The target is phosphatidylinositol-4-phosphate 5-kinase from Simkania.

Target sequence: MQEYYDDGSLLSDCSYEDGKLHGLSRFFSLKGLCLSETRFLHGKREGEAKKWDLQGDLVSIERYKGGVLHGKQEYYYPNGTLKSELHYKRGKLHGSARLFWPDGTQKRACEFIEGKETCPVA

Starting minibinder: MKKKLTKKQKKIFKEFEKLLEEAEKKGYSSEKLKEAKALFKSELRQFGDESFTEADAKDFIKLFAQ

Folding the sequences together gives this model.
Amino acid sequence: MQEYYDDGSLLSDCSYEDGKLHGLSRFFSLKGLCLSETRFLHGKREGEAKKWDLQGDLVSIERYKGGVLHGKQEYYYPNGTLKSELHYKRGKLHGSARLFWPDGTQKRACEFIEGKETCPVA
Amino acid sequence: MKKKLTKKQKKIFKEFEKLLEEAEKKGYSSEKLKEAKALFKSELRQFGDESFTEADAKDFIKLFAQ
């Protein structure tokens, strides 16, 4: 199913099955750049979801299972370097979390269990 | 094919519109804010997210201020 801006350019292209989002859903800028790409399984986010900025640079890759964040989440600076890498289980932070400076050097690292930050025991 | 916004979604969209007015007063481009409005309304209607917050709306608008 497609929706359009007032000038007739493509705004969105979202796939449905039985009235529920299913497959790829994409949103576009006025100039035709893909701004987001989200995967759905029977109305729930499933798999990778990507977002770009108005310059066409990747902003994020988020991963979903059963409609909630699950697995590795990646966020990027405009210069293309990794800004943060987070891990989720069942919609909560769980596992390593790493933050980086724009030059690629590690800014911070921590671990999470069920959404709560833990300090590694020395 | 166009679903109507639910009552809850209409409240979310009204709050988004207020944030757009504030952004326009701060000198954000009216053209980019119109684009952001169209995208936000379409995503809200089609994705049906009821957890969308004021903070999410502000982040969405900032994407178009650049």

All structures and all gains or losses in binding described here are computed predictions, and none has been checked by experiment.

The first candidate changes binder Leu39 to Val and Gln66 to Asn. In the starting design, the initial reference, Leu39 in helix 2 rests against target Tyr5, Leu11 and Phe27, while terminal Gln66 has no lasting contact. Predicted affinity increases, and this candidate becomes the reference. Val39 keeps only Phe27, but Asn66 hydrogen-bonds to target Asp53 and, through its backbone, Gln55. Binder Leu63 gains a backbone hydrogen bond with target Leu54. Better anchoring of the tail may explain the gain, though neither replacement is tested alone.

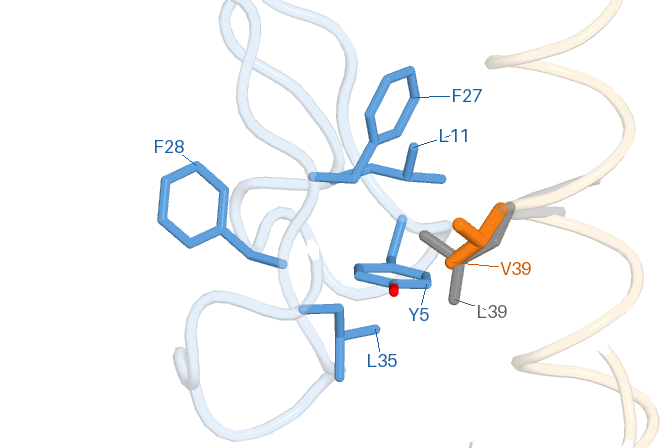
Binder Leu39 to Val, with the old side chain gray, the new one orange, and target residues including Tyr5, Leu11 and Phe27 blue. In every panel, a dashed line is a polar contact in that particular model; some don't hold up in repeat predictions, and the text doesn't count them.

Next come binder Ala38 to Arg and Asp49 to Pro. Ala38 in helix 2 touches target Tyr5, and Asp49 in the following loop forms a salt bridge with target Arg45. The pair is predicted to destabilize the complex. Arg38 adds contact with target Leu11 and a hydrogen bond to the Tyr4 backbone, but proline gives up the bridge. A new hydrogen bond from binder Ser51 to target Arg45 may be a poor substitute for that charge pair.

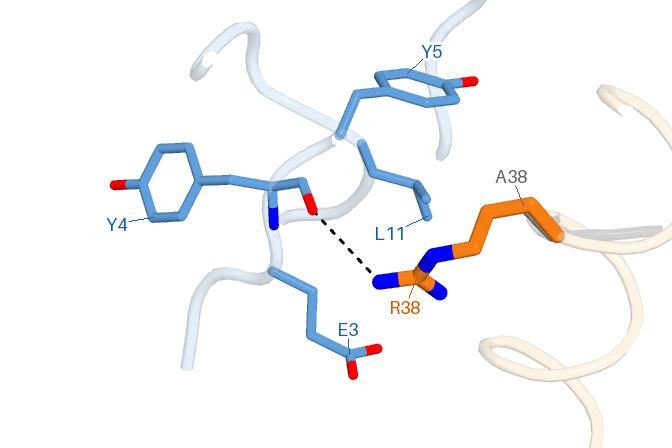
Binder Ala38 to Arg beside target Tyr4, Tyr5 and Leu11.

Binder Gln46 to His replaces a helix 2 residue that hydrogen-bonds to target Ser12 and Tyr16 and touches Glu3 and Cys14. Predicted affinity decreases. Histidine bonds to target Glu3 and Tyr16 and reaches Met1, while target Ser12 bonds to binder Ser42 instead. The flexible amide probably suits this polar patch better than a rigid ring.

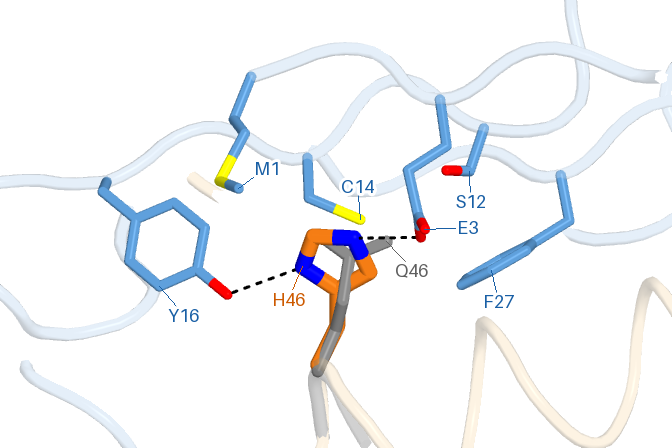
Binder Gln46 to His among target Glu3, Ser12, Cys14 and Tyr16.

Another candidate combines binder Gln46 to His, at that same patch, with Lys32 to Asn, where helix 2 meets target Leu54. Predicted affinity is essentially unchanged, and the reference stays. Asn32 retains the Leu54 contact, and His46 bonds to target Tyr16 but not Ser12. Asparagine may offset the histidine's cost, but the contacts do not show how.

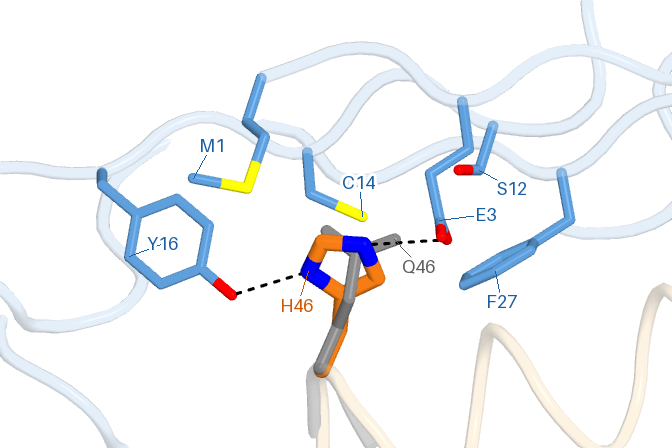
Binder Gln46 to His with target Met1, Ser12, Cys14 and Tyr16.

Binder Glu35 to Trp alters a helix 2 residue that lies against target Tyr5, Ser29 and Leu30 and hydrogen-bonds to the Leu30 backbone. The replacement is predicted to destabilize the complex greatly. Tryptophan still touches Tyr5 and Leu30 but loses Ser29 and the bond. In helix 3, binder Leu63 and Phe64 also let go of target Leu54, suggesting that the bulky ring both removes a polar anchor and shifts the binder.

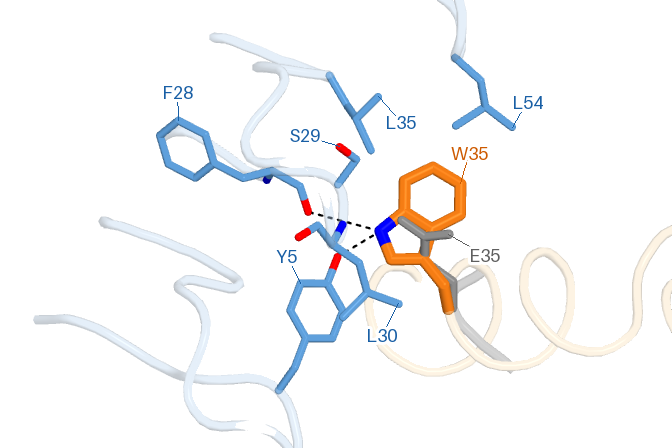
Binder Glu35 to Trp near target Tyr5, Ser29, Leu30 and Leu54.

Binder Lys32 to Asp comes together with Leu63 to Ala. Lys32 touches target Leu54, while Leu63 contacts target Val59 and shares a backbone hydrogen bond with Leu54. Predicted affinity decreases sharply. Asp32 has no lasting contact, and Ala63 keeps the backbone bond but no longer reaches Val59. Shortening these side chains probably costs nonpolar packing, although their shares of the loss cannot be separated.

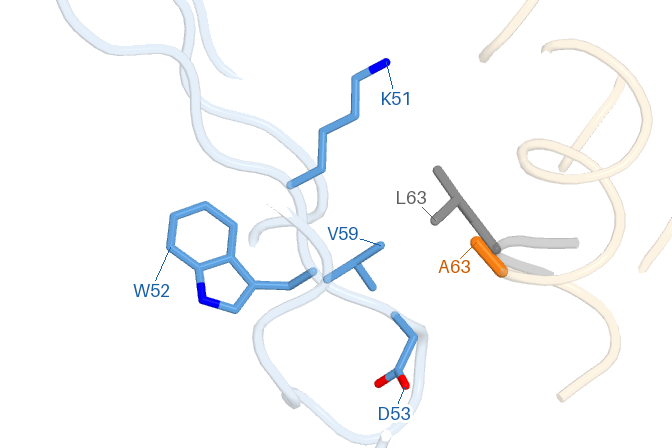
Binder Leu63 to Ala beside target Asp53 and Val59.

Binder Ala65 to Lys changes a tail residue with no persistent target contact. It is predicted to stabilize the complex, so Lys65 joins Val39 and Asn66 in the reference. The lysine only grazes target Gln55, which hardly explains the gain. Longer-range electrostatics or a change in the tail's conformation could contribute.

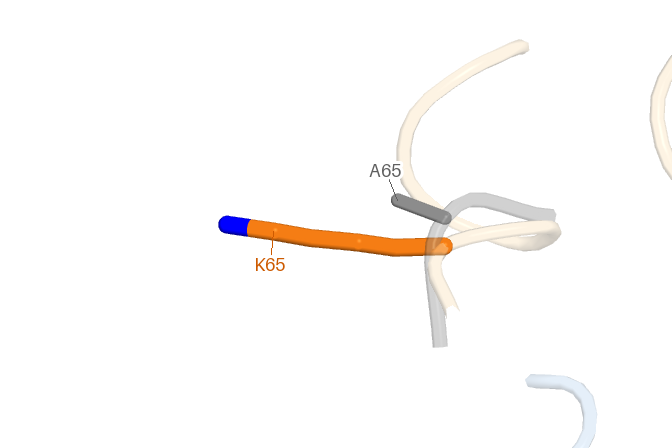
Binder Ala65 to Lys, with no target residue near enough to draw.

The following candidate carries binder Lys2 to Arg and Glu35 to Pro. Lys2, near the amino terminus, brushes target Glu3, while Glu35 holds Tyr5, Ser29 and the Leu30 backbone. Here predicted affinity decreases. Arg2 finds no steady partner, and Pro35 keeps only packing against target Tyr5 and Leu30. Proline's side chain cannot accept the hydrogen bond and may strain the helix, making it the likelier cause.

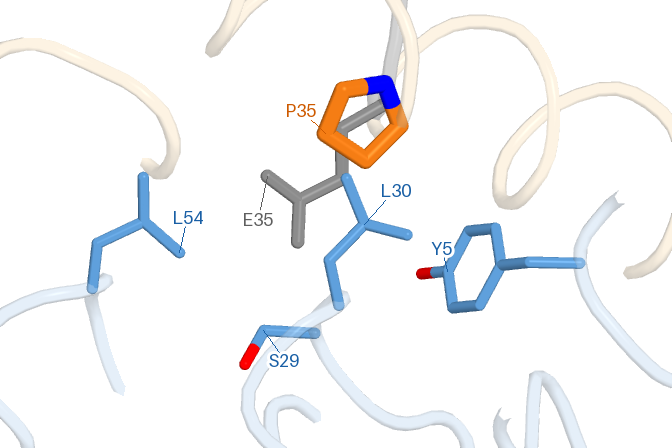
Binder Glu35 to Pro with target Tyr5, Ser29 and Leu30.

Binder Glu50 to Gln and Asp56 to Glu affect a loop and helix 3, respectively, and neither original residue steadily touches the target. Together they are predicted to destabilize the complex. Gln50 now contacts target Phe40 and hydrogen-bonds to Arg45, while Glu56 stays unengaged. However, binder Asp49 loses its salt bridge, Leu63 its backbone bond, and Phe64 its contact with target Leu35. The new contacts seem to come at the expense of more useful ones.

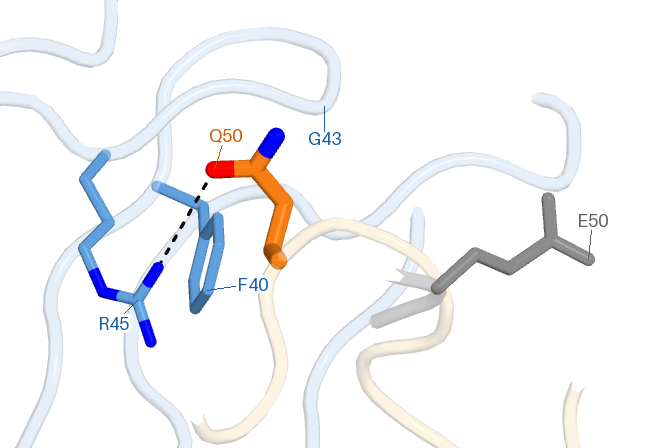
Binder Glu50 to Gln near target Phe40 and Arg45, with the old binder overlaid on the new pose.

Binder Glu43 to Ile is paired with Gln46 to His. Glu43 in helix 2 leans on target Phe27, and Gln46 bonds to target Ser12 and Tyr16. The result is a decrease in predicted affinity. Ile43 keeps Phe27, and His46 trades Ser12 for Glu3. Binder Ala38 also loses target Tyr5, and the Asp49 bridge disappears. A more hydrophobic residue at position 43 apparently does not compensate for the histidine.

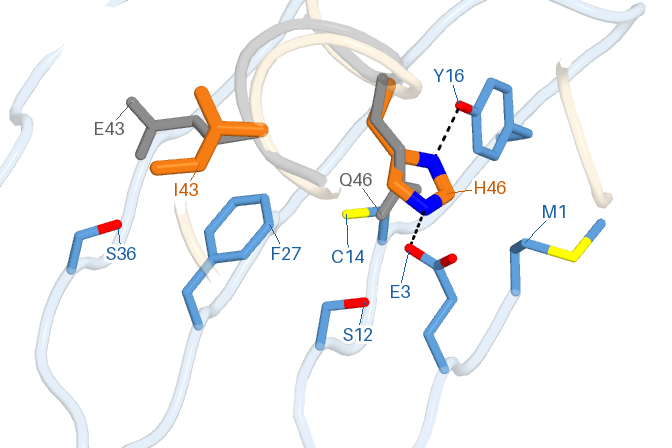
Binder Gln46 to His and Glu43 to Ile facing target Ser12, Tyr16 and Phe27.

Another pairing is binder Lys2 to Arg with Arg45 to Glu. Both original residues face target Glu3, Lys2 with a glancing contact and Arg45, in helix 2, with a salt bridge. Predicted affinity stays about level, and neither replacement is kept. Arg2 loses contact, and Glu45 puts a negative charge near Glu3. A new hydrogen bond from binder Gln46 to Glu3 may compensate, or the bridge may contribute little.

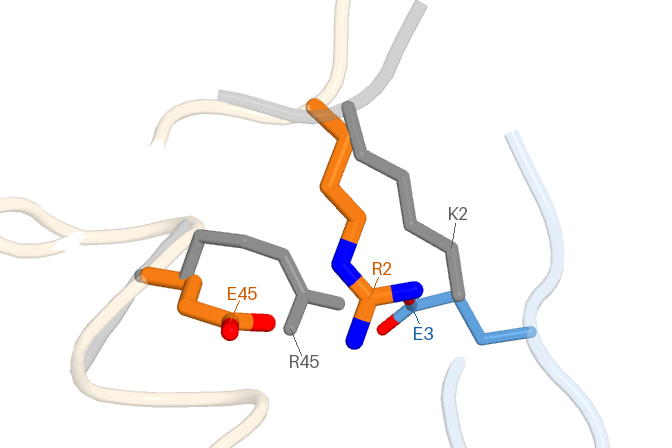
Binder Arg45 to Glu and Lys2 to Arg with target Glu3.

Binder Glu50 to Gln is then tried alone, at a loop position without a lasting target contact. There is no appreciable change in predicted affinity, and the reference stands. This time Gln50 is also unengaged. The earlier loss therefore seems to involve Asp56 to Glu, alone or in combination.

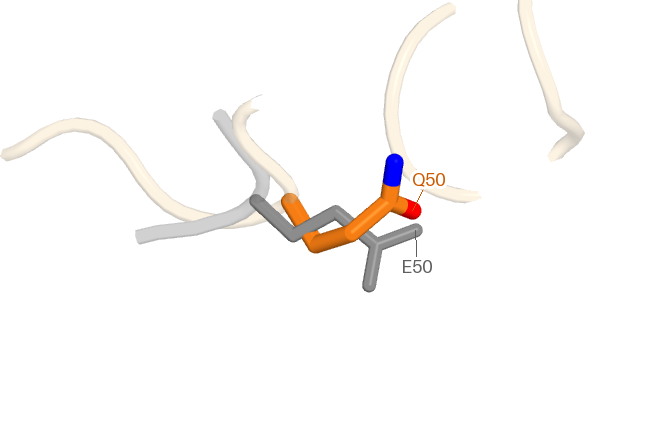
Binder Glu50 to Gln, with no target residue within drawing distance.

Binder Gln46 to His returns by itself, now on the reference containing Lys65, where glutamine bonds to target Ser12 and Tyr16 and touches Cys14. It is again predicted to destabilize the complex. His46 bonds to target Glu3 and Tyr16, while binder Ser42 picks up target Ser12 and Phe27. This rearranged network appears less favorable than the one around glutamine.

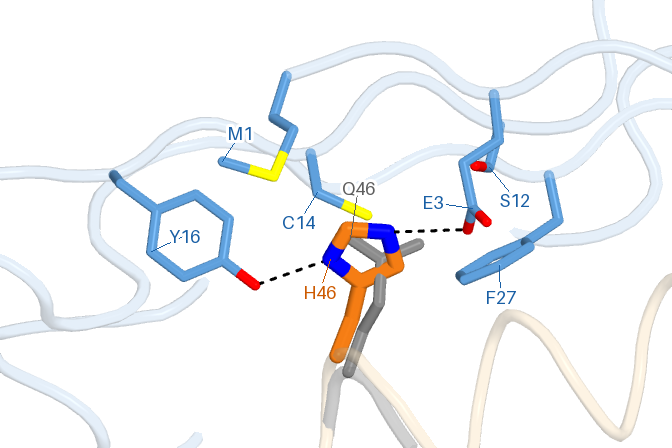
Binder Gln46 to His beside target Glu3, Ser12, Tyr16 and Phe27.

Binder Glu35 to Trp is next combined with Phe47 to Trp. Glu35 holds the target loop at Leu30, while Phe47 in helix 2 nestles among target Leu21, Ser25, Phe27, Thr38 and Phe40. Predicted affinity decreases steeply. No reliable bound arrangement emerges, so new contacts cannot be described. Trp35 was already very costly alone, which leaves the effect of Trp47 unknown.

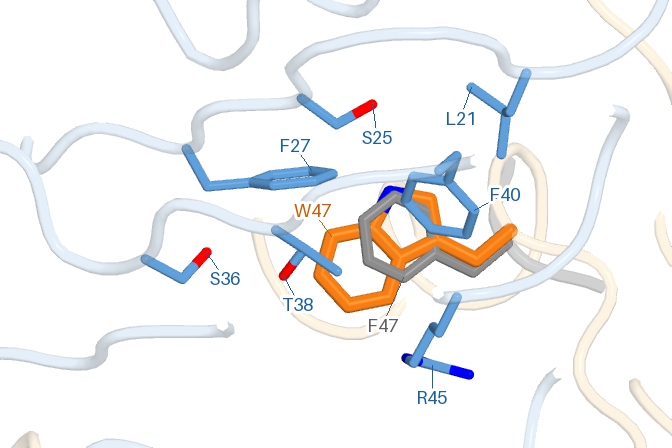
Binder Phe47 to Trp with target Leu21, Phe27, Thr38 and Phe40.

Binder Asp49 to Ser accompanies Phe64 to Ile. Asp49 pairs with target Arg45, and Phe64 in helix 3 covers target Leu35 and Leu54. This candidate is predicted to destabilize the complex severely. Ser49 has no steady contact, Ile64 merely skims Leu54, and binder Leu63 loses its backbone bond. Losing the charge pair and loosening helix 3 could both contribute.

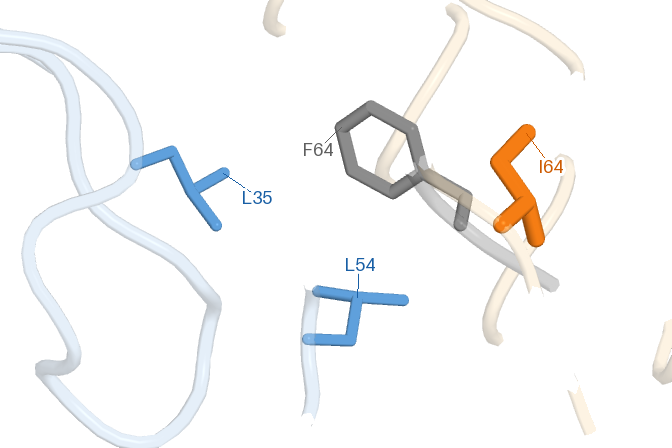
Binder Phe64 to Ile beside target Leu35 and Leu54.

Binder Ser42 to Met replaces a small helix 2 residue that hydrogen-bonds to target Glu3. A large decrease in predicted affinity follows, and the binder can no longer be placed on the target with confidence. Methionine lacks the hydroxyl and is probably too long for the space between the helix and the target's strands.

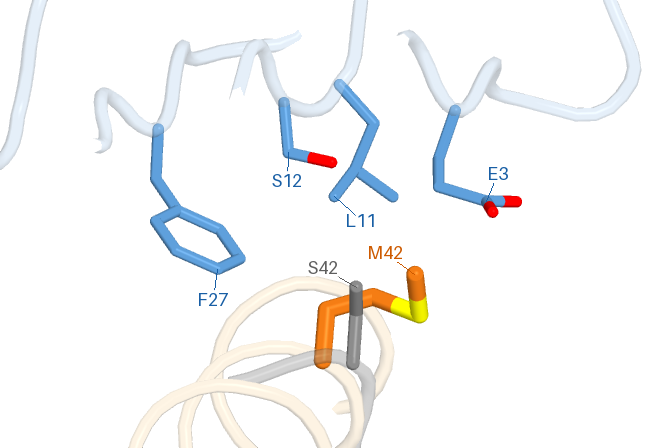
Binder Ser42 to Met among target Glu3, Leu11, Ser12 and Phe27.

Binder Leu63 to Phe enlarges a residue that contacts target Asp53 and Val59 and bonds backbone to backbone with Leu54. Predicted affinity decreases. Phe63 retains only Val59. The broader ring may hold the backbones too far apart for their hydrogen bond.

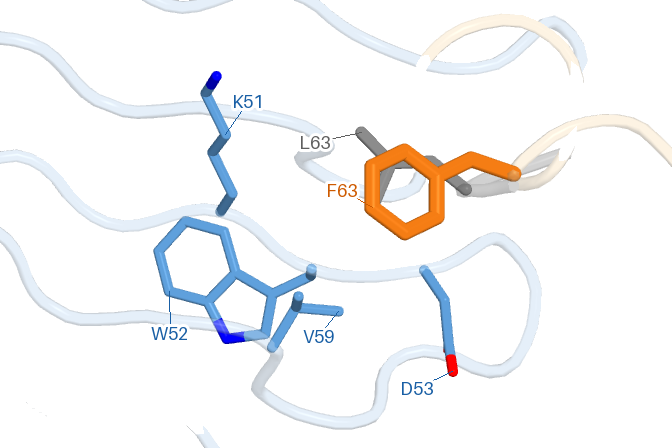
Binder Leu63 to Phe near target Lys51, Trp52, Asp53 and Val59.

The best design overall carries Leu39 to Val, Ala65 to Lys and Gln66 to Asn. It has higher predicted affinity than the start and a confidently modelled interface.

Final sequence: MKKKLTKKQKKIFKEFEKLLEEAEKKGYSSEKLKEAKAVFKSELRQFGDESFTEADAKDFIKLFKN

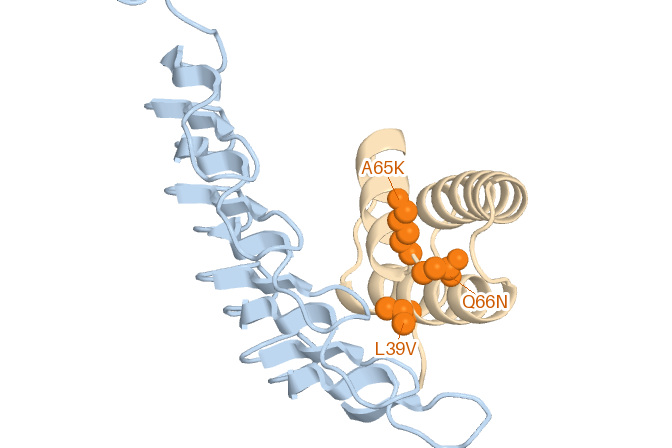
The whole final complex, with the target pale blue, the binder pale orange, and side chains that differ from the start as orange spheres.

The predictions favor a binder that lays helix 2 across the target's strands, with a hydrogen-bond acceptor such as Glu35 for the target's Leu30 backbone, a small polar Ser42 near target Glu3, and the Gln46 amide between target Ser12 and Tyr16. Binder Ala38, Val39 and aromatic Phe47 supply packing around target Tyr5 and Phe27, although none is varied alone. An acidic residue at binder position 49 also appears useful: predicted affinity falls whenever its bridge to target Arg45 is seen to break, though always alongside other changes. The bridge from binder Arg45 looks more dispensable.

Around target Leu54, the predictions favor leucine at binder position 63 with its backbone bond intact and, less certainly, an aromatic residue at 64 and a side chain at 32 that maintains contact. Lys65 and Asn66 belong to the favored tail, even though neither has a steady contact in the final model. The replacements to avoid are tryptophan and probably proline at 35, methionine at 42, histidine at 46 and phenylalanine at 63, along with combinations that shrink the side chains around target Leu54.